The chemical problem at this site is that greasy and polar groups lie side by side. The target, a DUF6966 domain-containing protein from Micromonosporaceae, presents helices that mix aromatic rings with charges of both signs, bordered by loops rich in glycine and proline. A binder has to cover the nonpolar surface without burying polar groups and leaving them unpartnered. Ours is a 76-residue minibinder with three helices.

Target sequence: MTRDGIRGGQQRVDVLLDRLTDAEERLHQLGDGHWANWLARDRARVAQGDAYGLEHLKQAFGGMGSINDAYPQDDGAIGATLADIHRLAAQLLADHQAADGPGVHRSPPR

Starting binder: GPRRLSDEEQRRLIEARAKELFDYYTRELGLSPEEALERAFDIVAESISPLPQFEGFSEEELRKIFERFLEREAAR

Co-folded model of the target and the binder:
């Protein structure tokens, strides 16, 4: 808590976009179009500054049939990359909500 | 043998996930119950579509589960 969120936020966004690109490529190579497409849609949203991309991305993780059920974090490079994506998305989403203040509600983009 | 879950097991898992998402959207994001349910429905539908455990599970049946879920939450 000593660093300005503006500088750290954009750097984390850039890292998240890089990790998403890597994961999408690997998922396509594995023949998993379902998860590759899920990540690609959210990467496009995040690249445009659309916080719904972070919300939707977060829902890929946890629960039954999640992306981390399919690729656990100890499942080589893909598992580690997905774990990083999950952590970065959660951090960025928390930072976004803190900047919007308590009680502020935004309509989701389409 | 097939990996498909029984109808009862499918329903229980869907209801648990629906509650988790509904609570997240209403309590964390402040959405109305109706908006929260719409997002929860979309996420669950997308999540189960590739899963053999839910093979043959219809969108109509999913809608019925979510309707009953909303009725229970409204009664609280």
């Amino acid at each position: 808590m000593t660093r300005d969120g503006i500088r750290g936020g954009q750097q984390r966004v850039d890292v998240l976009l890089d990790r998403l690109t890597d994961a999408e490529e690997r998922l396509h190579q594995l023949g998993d179009g379902h998860w590759a497409n899920w990540l690609a849609r959210d990467r496009a949203r995040v690249a445009q500054g659309d916080a719904y991309g972070l919300e939707h991305l977060k829902q890929a993780f946890g629960g039954m049939g999640s992306i981390n059920d399919a690729y656990p974090q100890d499942d080589g490079a893909i598992g580690a990359t997905l774990a990083d994506i999950h952590r970065l998305a959660a951090q960025l989403l928390a930072d976004h909500q803190a900047a919007d203040g308590p009680g502020v509600h935004r309509s989701p983009p389409r | 043998g097939p990996r498909r879950l029984s109808d009862e097991e499918q329903r229980r898992l869907i209801e648990a996930r629906a509650k988790e998402l509904f609570d997240y959207y209403t309590r964390e994001l402040g959405l109305s119950p109706e908006e929260a349910l719409e997002r929860a429905f979309d996420i669950v539908a997308e999540s189960i579509s590739p899963l053999p455990q839910f093979e043959g599970f219809s969108e109509e049946e999913l809608r019925k589960i979510f309707e009953r879920f909303l009725e229970r939450e409204a009664a609280r």

Every structure and binding outcome described here comes from a prediction model, not from experiment.

At the start, the binder's second helix lays Ile43 against target Trp38, His56 and Gln59, flanked by binder Arg39 and Glu46. From the first helix, Arg17 hydrogen-bonds to target Gln59, while the loop residues Pro50 and Phe54 rest on target His34 and Met64, respectively. Each variant is compared with the template, meaning the best design so far.

The first variant changes glutamate 46 to leucine and glutamine 53 to methionine, and computed binding goes down. In the template, Glu46 lies against target Trp38 and hydrogen-bonds to His56, whereas Gln53 sits in a loop with no lasting contact. Leucine cannot make that hydrogen bond, which is the likelier cause, but the variant has no reliable pose to inspect.

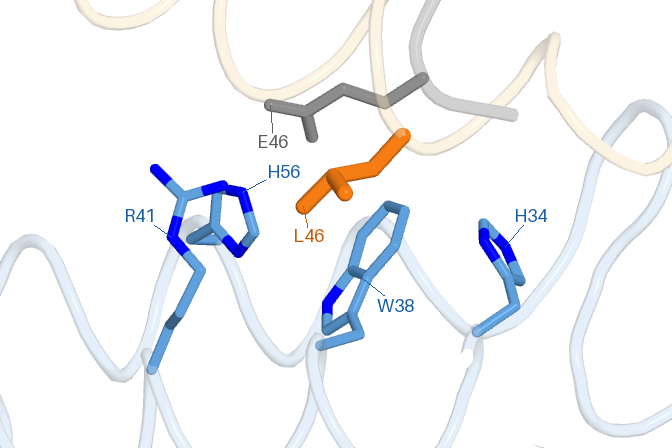
Glutamate 46 to leucine near target Trp38, Arg41 and His56, with the old side chain gray, the new one orange and target residues blue. Each close-up shows one of several predicted models, with close polar atoms joined by dashes; some don't hold up in repeat predictions, and the text doesn't count them.

Changing tyrosine 25 to serine and isoleucine 43 to tyrosine lowers computed binding. Tyr25 only grazes target Gln59, but Ile43 sits among Trp38, His56 and Gln59, where a long phenolic ring may not fit. The binder's placement becomes uncertain, and either substitution could be responsible.

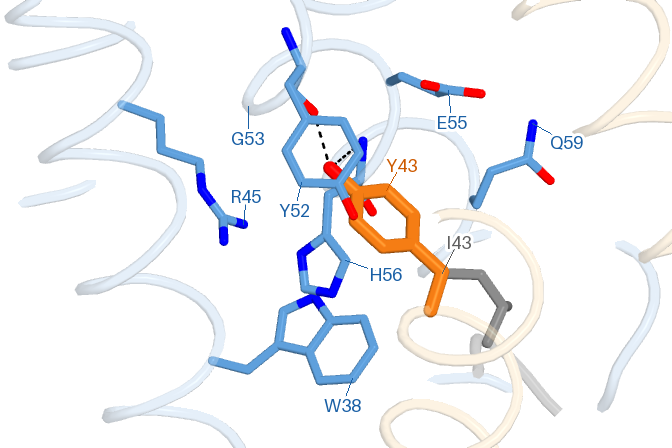
Isoleucine 43 to tyrosine, with target Trp38, His56 and Gln59.

With leucine 29 to phenylalanine, computed binding goes up. Both side chains rest against target Glu55 from the end of the binder's first helix. The partner is unchanged, so the broader ring presumably just covers this surface better. Phe29 enters the template.

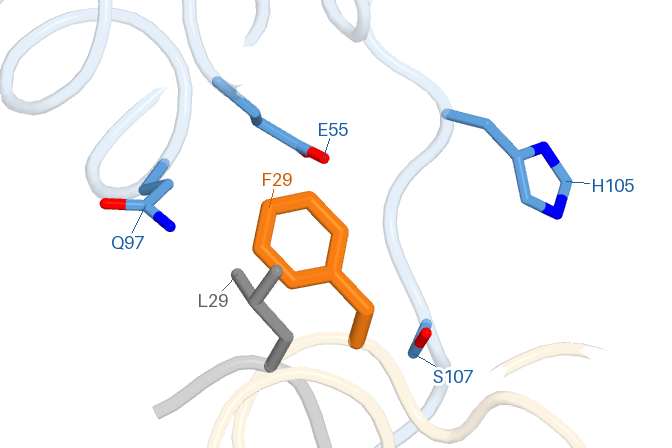
Leucine 29 to phenylalanine, with target Glu55, Gln97 and His105.

Valine 44 to leucine, serine 47 to phenylalanine and isoleucine 48 to tyrosine together leave computed binding about level. Where Ser47 hardly reaches the target, Phe47 meets Trp35, Trp38, Ala60, Gly65 and Ser66. However, binder positions 44, 48 and 17 all lose touch with target Met64, although Arg17 gains a hydrogen bond to the backbone of Gln59. Gains and losses seem to cancel, and the template stays.

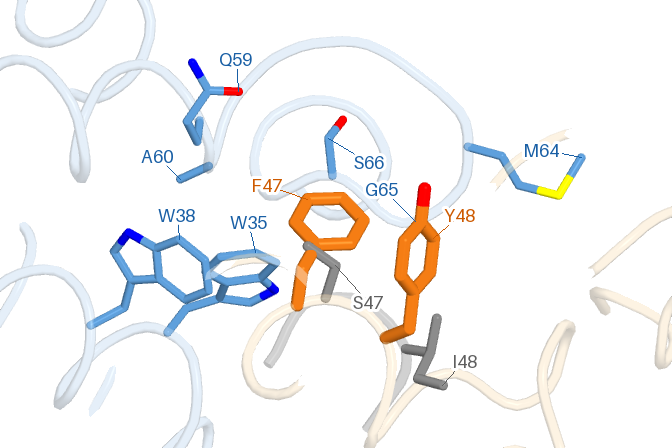
Serine 47 to phenylalanine and isoleucine 48 to tyrosine, with target Trp35, Trp38 and Met64.

Computed binding falls with glycine 30 to tryptophan and glutamate 46 to aspartate, and no dependable pose emerges. In this template Glu46 forms a salt bridge with target Arg41 besides contacting Trp38 and His56. Aspartate keeps the charge but may be too short for these partners. Gly30 has no regular target contact, though a loop can depend on glycine's flexibility.

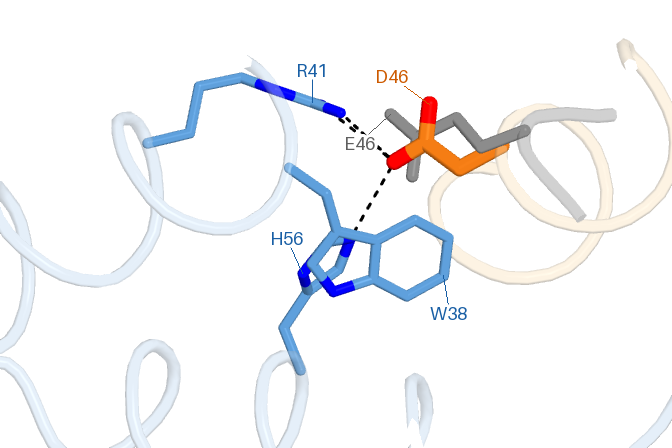
Glutamate 46 to aspartate, with target Trp38, Arg41 and His56.

Arginine 11 to glutamate, paired with aspartate 42 to glutamate, raises computed binding. Position 11 stays clear of the target before and after. Asp42 has no steady partner either, but Glu42 forms a salt bridge with target Arg45 and a hydrogen bond to Tyr52. The extra methylene plausibly brings the carboxylate within reach, though the two substitutions are not separated here. Both carry forward.

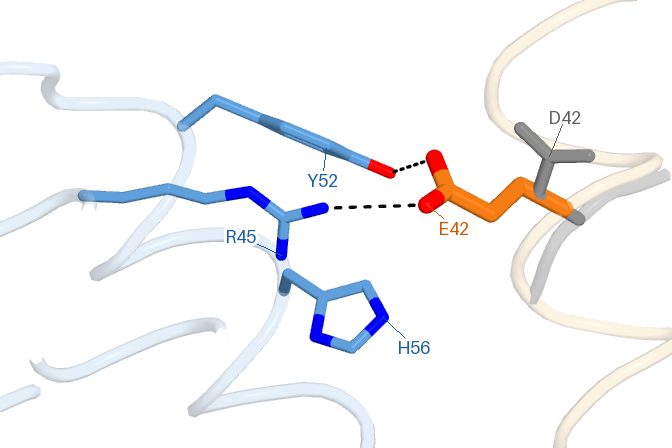
Aspartate 42 to glutamate, with target Arg45, Tyr52 and His56.

When aspartate 23 to serine, phenylalanine 29 to arginine and isoleucine 43 to leucine are combined, computed binding drops sharply. Asp23 makes no consistent contact, while Phe29 lies on target Glu55 and Ile43 on Gln59. Arginine might seem a natural partner for Glu55, but it gives up the ring, and leucine branches differently from isoleucine. With the pose unresolved, the blame cannot be assigned.

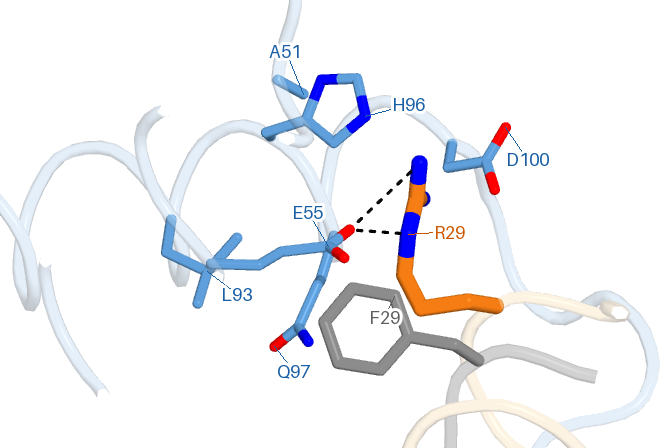
Phenylalanine 29 to arginine, with target Glu55, Leu93 and Gln97.

Arginine 39 to lysine with isoleucine 43 to tyrosine sends computed binding far down, and the model cannot place the binder with confidence. Arg39 lies against target Tyr52, and lysine keeps its charge without the flat guanidinium that suits a ring. Tyr43 again accompanies a loss, which suggests that isoleucine fits better beside target Gln59.

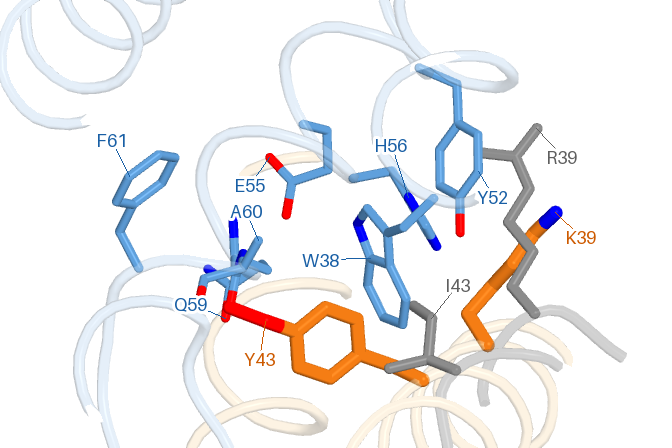
Isoleucine 43 to tyrosine and arginine 39 to lysine, with target Tyr52, His56 and Gln59.

On its own, arginine 39 to tryptophan brings computed binding down. The indole keeps the contact with target Tyr52 and adds one with Glu55, so the contacts do not explain the decline. Losing a positive charge near that glutamate may play a part. The template keeps Arg39.

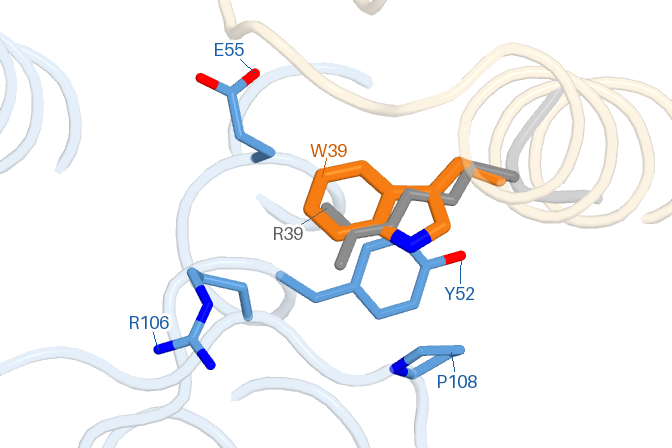
Arginine 39 to tryptophan, with target Tyr52 and Glu55.

Arginine 17 to glycine and leucine 51 to glutamate produce a large fall in computed binding, with no settled pose. Arg17 hydrogen-bonds to target Gln59 and lies against Met64, and Leu51 covers Met64 and Gly65. Glycine removes one side chain and tends to loosen a helix, while glutamate puts a charge where the other offered hydrocarbon. Both probably weaken the hold on this target loop.

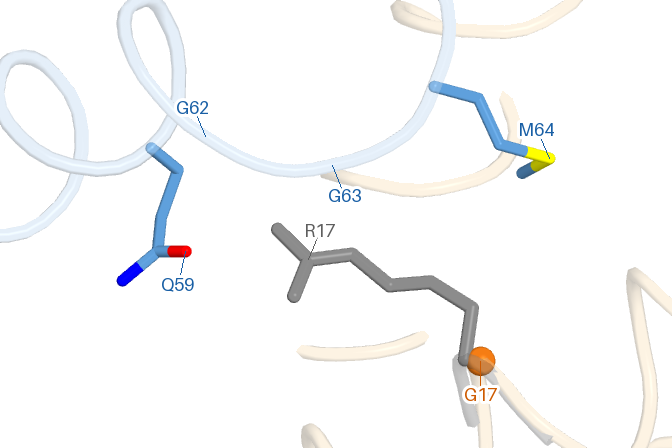
Arginine 17 to glycine, with the variant laid onto the earlier design's pose beside target Gln59 and Met64.

Computed binding goes down for glutamate 42 to methionine. The salt bridge to target Arg45 and the hydrogen bond to Tyr52 both disappear, and methionine finds no stable contact in their place. Taken with the earlier aspartate, this suggests that the position needs both a carboxylate and the length to deliver it.

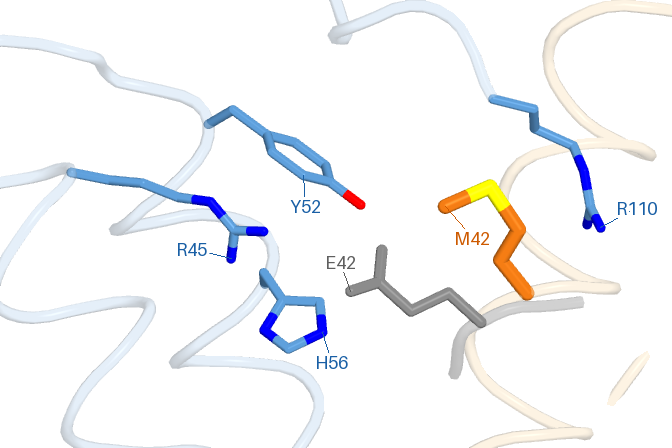
Glutamate 42 to methionine, with target Arg45, Tyr52 and His56.

Combining arginine 39 to phenylalanine with glutamate 46 to threonine cuts computed binding severely. Phenylalanine could in principle replace arginine against target Tyr52. Threonine, short and uncharged, can hardly do what Glu46 does with target Trp38, Arg41 and His56. It is the stronger suspect, although no trustworthy pose is available to check.

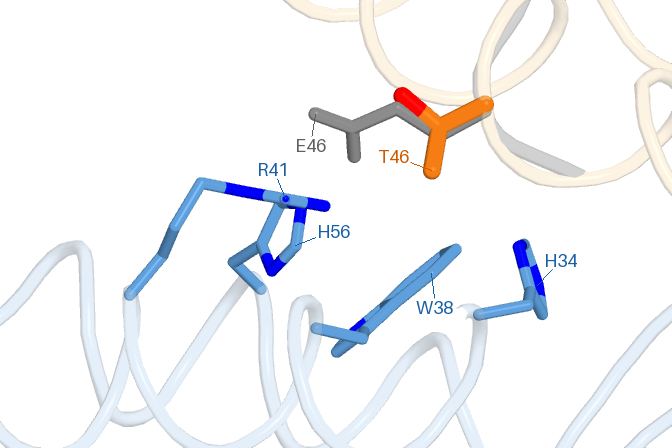
Glutamate 46 to threonine, with the variant laid onto the earlier design's pose beside target Trp38, Arg41 and His56.

Tyrosine 24 to leucine plus glutamate 46 to tyrosine takes computed binding a long way down. Leu24 settles on target Glu55, whereas Tyr24 only brushes Lys58, Gln59 and Leu93. Tyr46 keeps contact with target Trp38, lies against His34 and hydrogen-bonds to its backbone, but abandons Arg41 and His56. Binder Glu42 also loses its hydrogen bond to target Tyr52. The new contacts appear to be a poor exchange for this polar network.

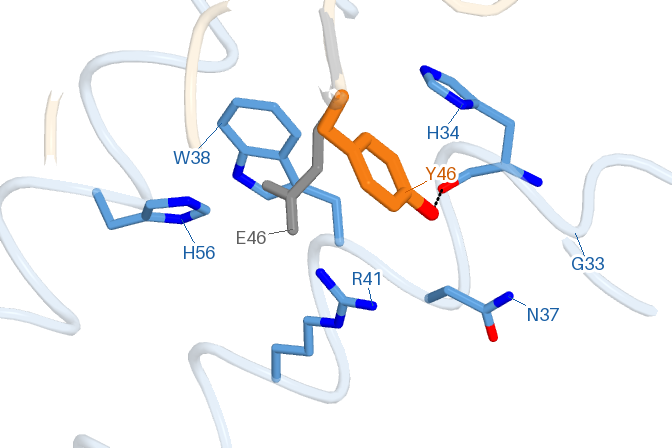
Glutamate 46 to tyrosine, with target His34, Trp38, Arg41 and His56.

With tyrosine 24 to leucine and serine 47 to valine, computed binding plunges and the pose is no longer well defined. The original residues make only glancing contacts, Ser47 with target Trp38 and Met64, so lost contacts explain little. Valine is less comfortable in a helix than many residues, and Leu24 has now appeared in two large losses, but neither is isolated.

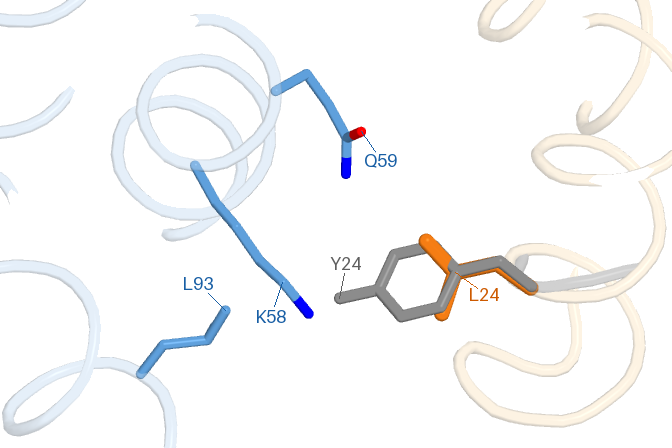
Tyrosine 24 to leucine, with the variant laid onto the earlier design's pose beside target Lys58, Gln59 and Leu93.

Phenylalanine 29 to leucine, isoleucine 48 to phenylalanine and leucine 70 to phenylalanine drive computed binding steeply down. The first undoes the earlier gain beside target Glu55, and the second replaces a side chain resting on Met64. Leu70, in the third helix, does not engage the target, so any effect there may act through the binder's fold. No convincing pose remains to distinguish these possibilities.

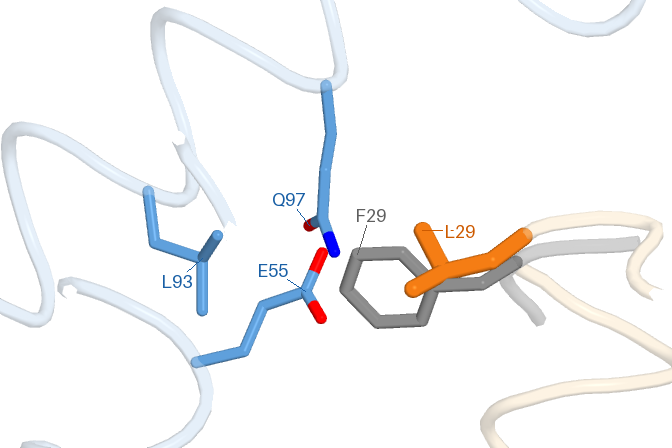
Phenylalanine 29 to leucine, with target Glu55, Leu93 and Gln97.

Isoleucine 14 to valine, arginine 39 to tryptophan and glutamate 61 to aspartate lift computed binding. Trp39 lies on target Tyr52 and Glu55, just as it does when it lowers computed binding alone in the same template. The difference must involve one or both companions, yet Val14 gains only a faint touch on target Met64, and position 61 stays off the target. The contacts leave the gain largely unexplained. All three join the template.

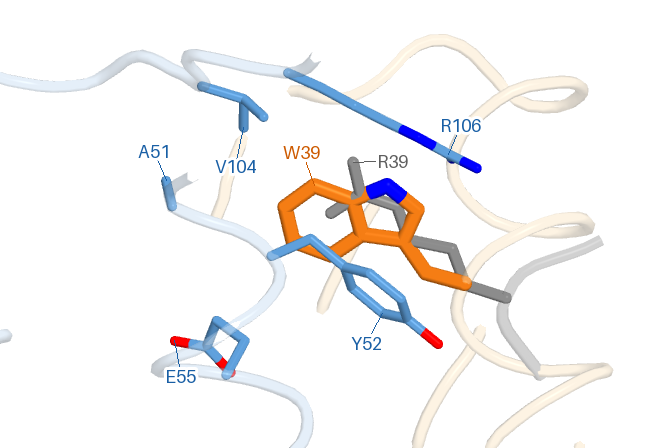
Arginine 39 to tryptophan, with target Tyr52, Glu55 and Arg106.

Tyrosine 24 to glutamate reduces computed binding. In this template Tyr24 hydrogen-bonds to target Glu55, and the substitution leaves two negative charges close together instead. Binder Leu21 also comes away from target Gln59. Phe29 gains contact with target Leu93, and Gly30 and Leu31 with Arg106, but apparently not enough to compensate.

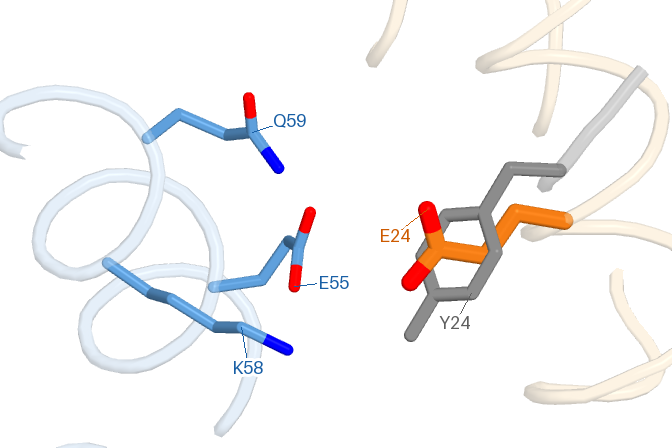
Tyrosine 24 to glutamate, with target Glu55, Lys58 and Gln59.

Tyrosine 24 to glutamate together with glutamate 35 to leucine moves computed binding up. Glu24 still sits near target Glu55, Leu21 again leaves Gln59, and Phe29 again reaches Leu93. What is new is that Leu35 rests on target Ser107, where Glu35 has no steady partner. Since Glu24 alone is a setback, the credit goes to Leu35, perhaps for extending the interface or for removing a negative charge. Both substitutions are kept.

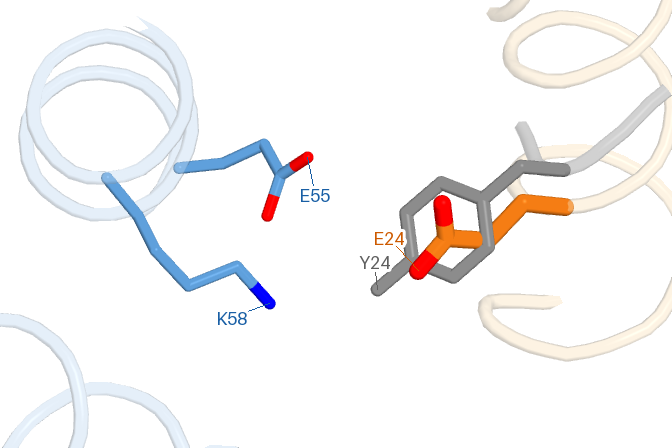
Tyrosine 24 to glutamate, with target Glu55 and Lys58.

For tyrosine 25 to tryptophan with serine 47 to methionine, computed binding goes down heavily and the binder's position is left in doubt. Tyr25 now lies against target Glu55 and hydrogen-bonds to it, which an indole may be unable to reproduce. Ser47 only skims target Trp38 and Met64. An earlier variant accommodates phenylalanine there, so bulk at 47 is an unlikely sole explanation.

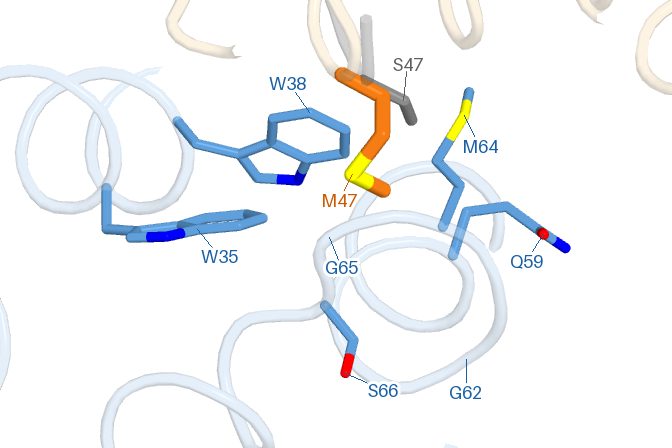
Serine 47 to methionine, with target Trp35, Trp38 and Met64.

The best design overall is therefore the template that gained Glu24 and Leu35, which also carries Glu11, Val14, Phe29, Trp39, Glu42 and Asp61. Its computed binding is far above that of the start, and its interface is predicted with confidence.

Final binder: GPRRLSDEEQERLVEARAKELFDEYTREFGLSPELALEWAFEIVAESISPLPQFEGFSEEDLRKIFERFLEREAAR

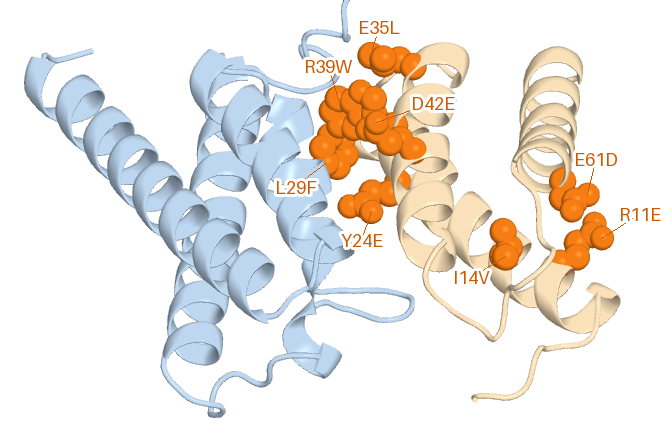
The whole final complex, with the target pale blue, the binder pale orange and the side chains that differ from the start as orange spheres.

The predictions favor a binder that presents two glutamates from its second helix. Glu42 reaches target Arg41, Arg45 and Tyr52, and neither a shorter acid nor methionine makes those links. Glu46 lies on target Trp38 and pairs with Arg41 and His56, and every variant replacing it loses computed binding, though always alongside another substitution. With the same caveat, isoleucine is preferred at 43, against target His56 and Gln59.

Around this center, the predictions favor an aromatic ring at binder position 29, finally lying on target Leu93, Gln97 and His105, and leucine at 35 against Ser107. Tyr25 supplies a hydrogen bond to target Glu55, and Arg17 one to Gln59, while nonpolar Leu51 and Phe54 cover Met64. Position 39 seems to need a flat group on target Tyr52, with tryptophan paying off only in combination.

The changes to avoid are those that shorten or neutralize the two glutamates, put tyrosine at 43, or strip the cover from target Met64. The acid at binder position 24 is best read as a tolerated cost, since on its own a like charge beside target Glu55 goes with lower computed binding.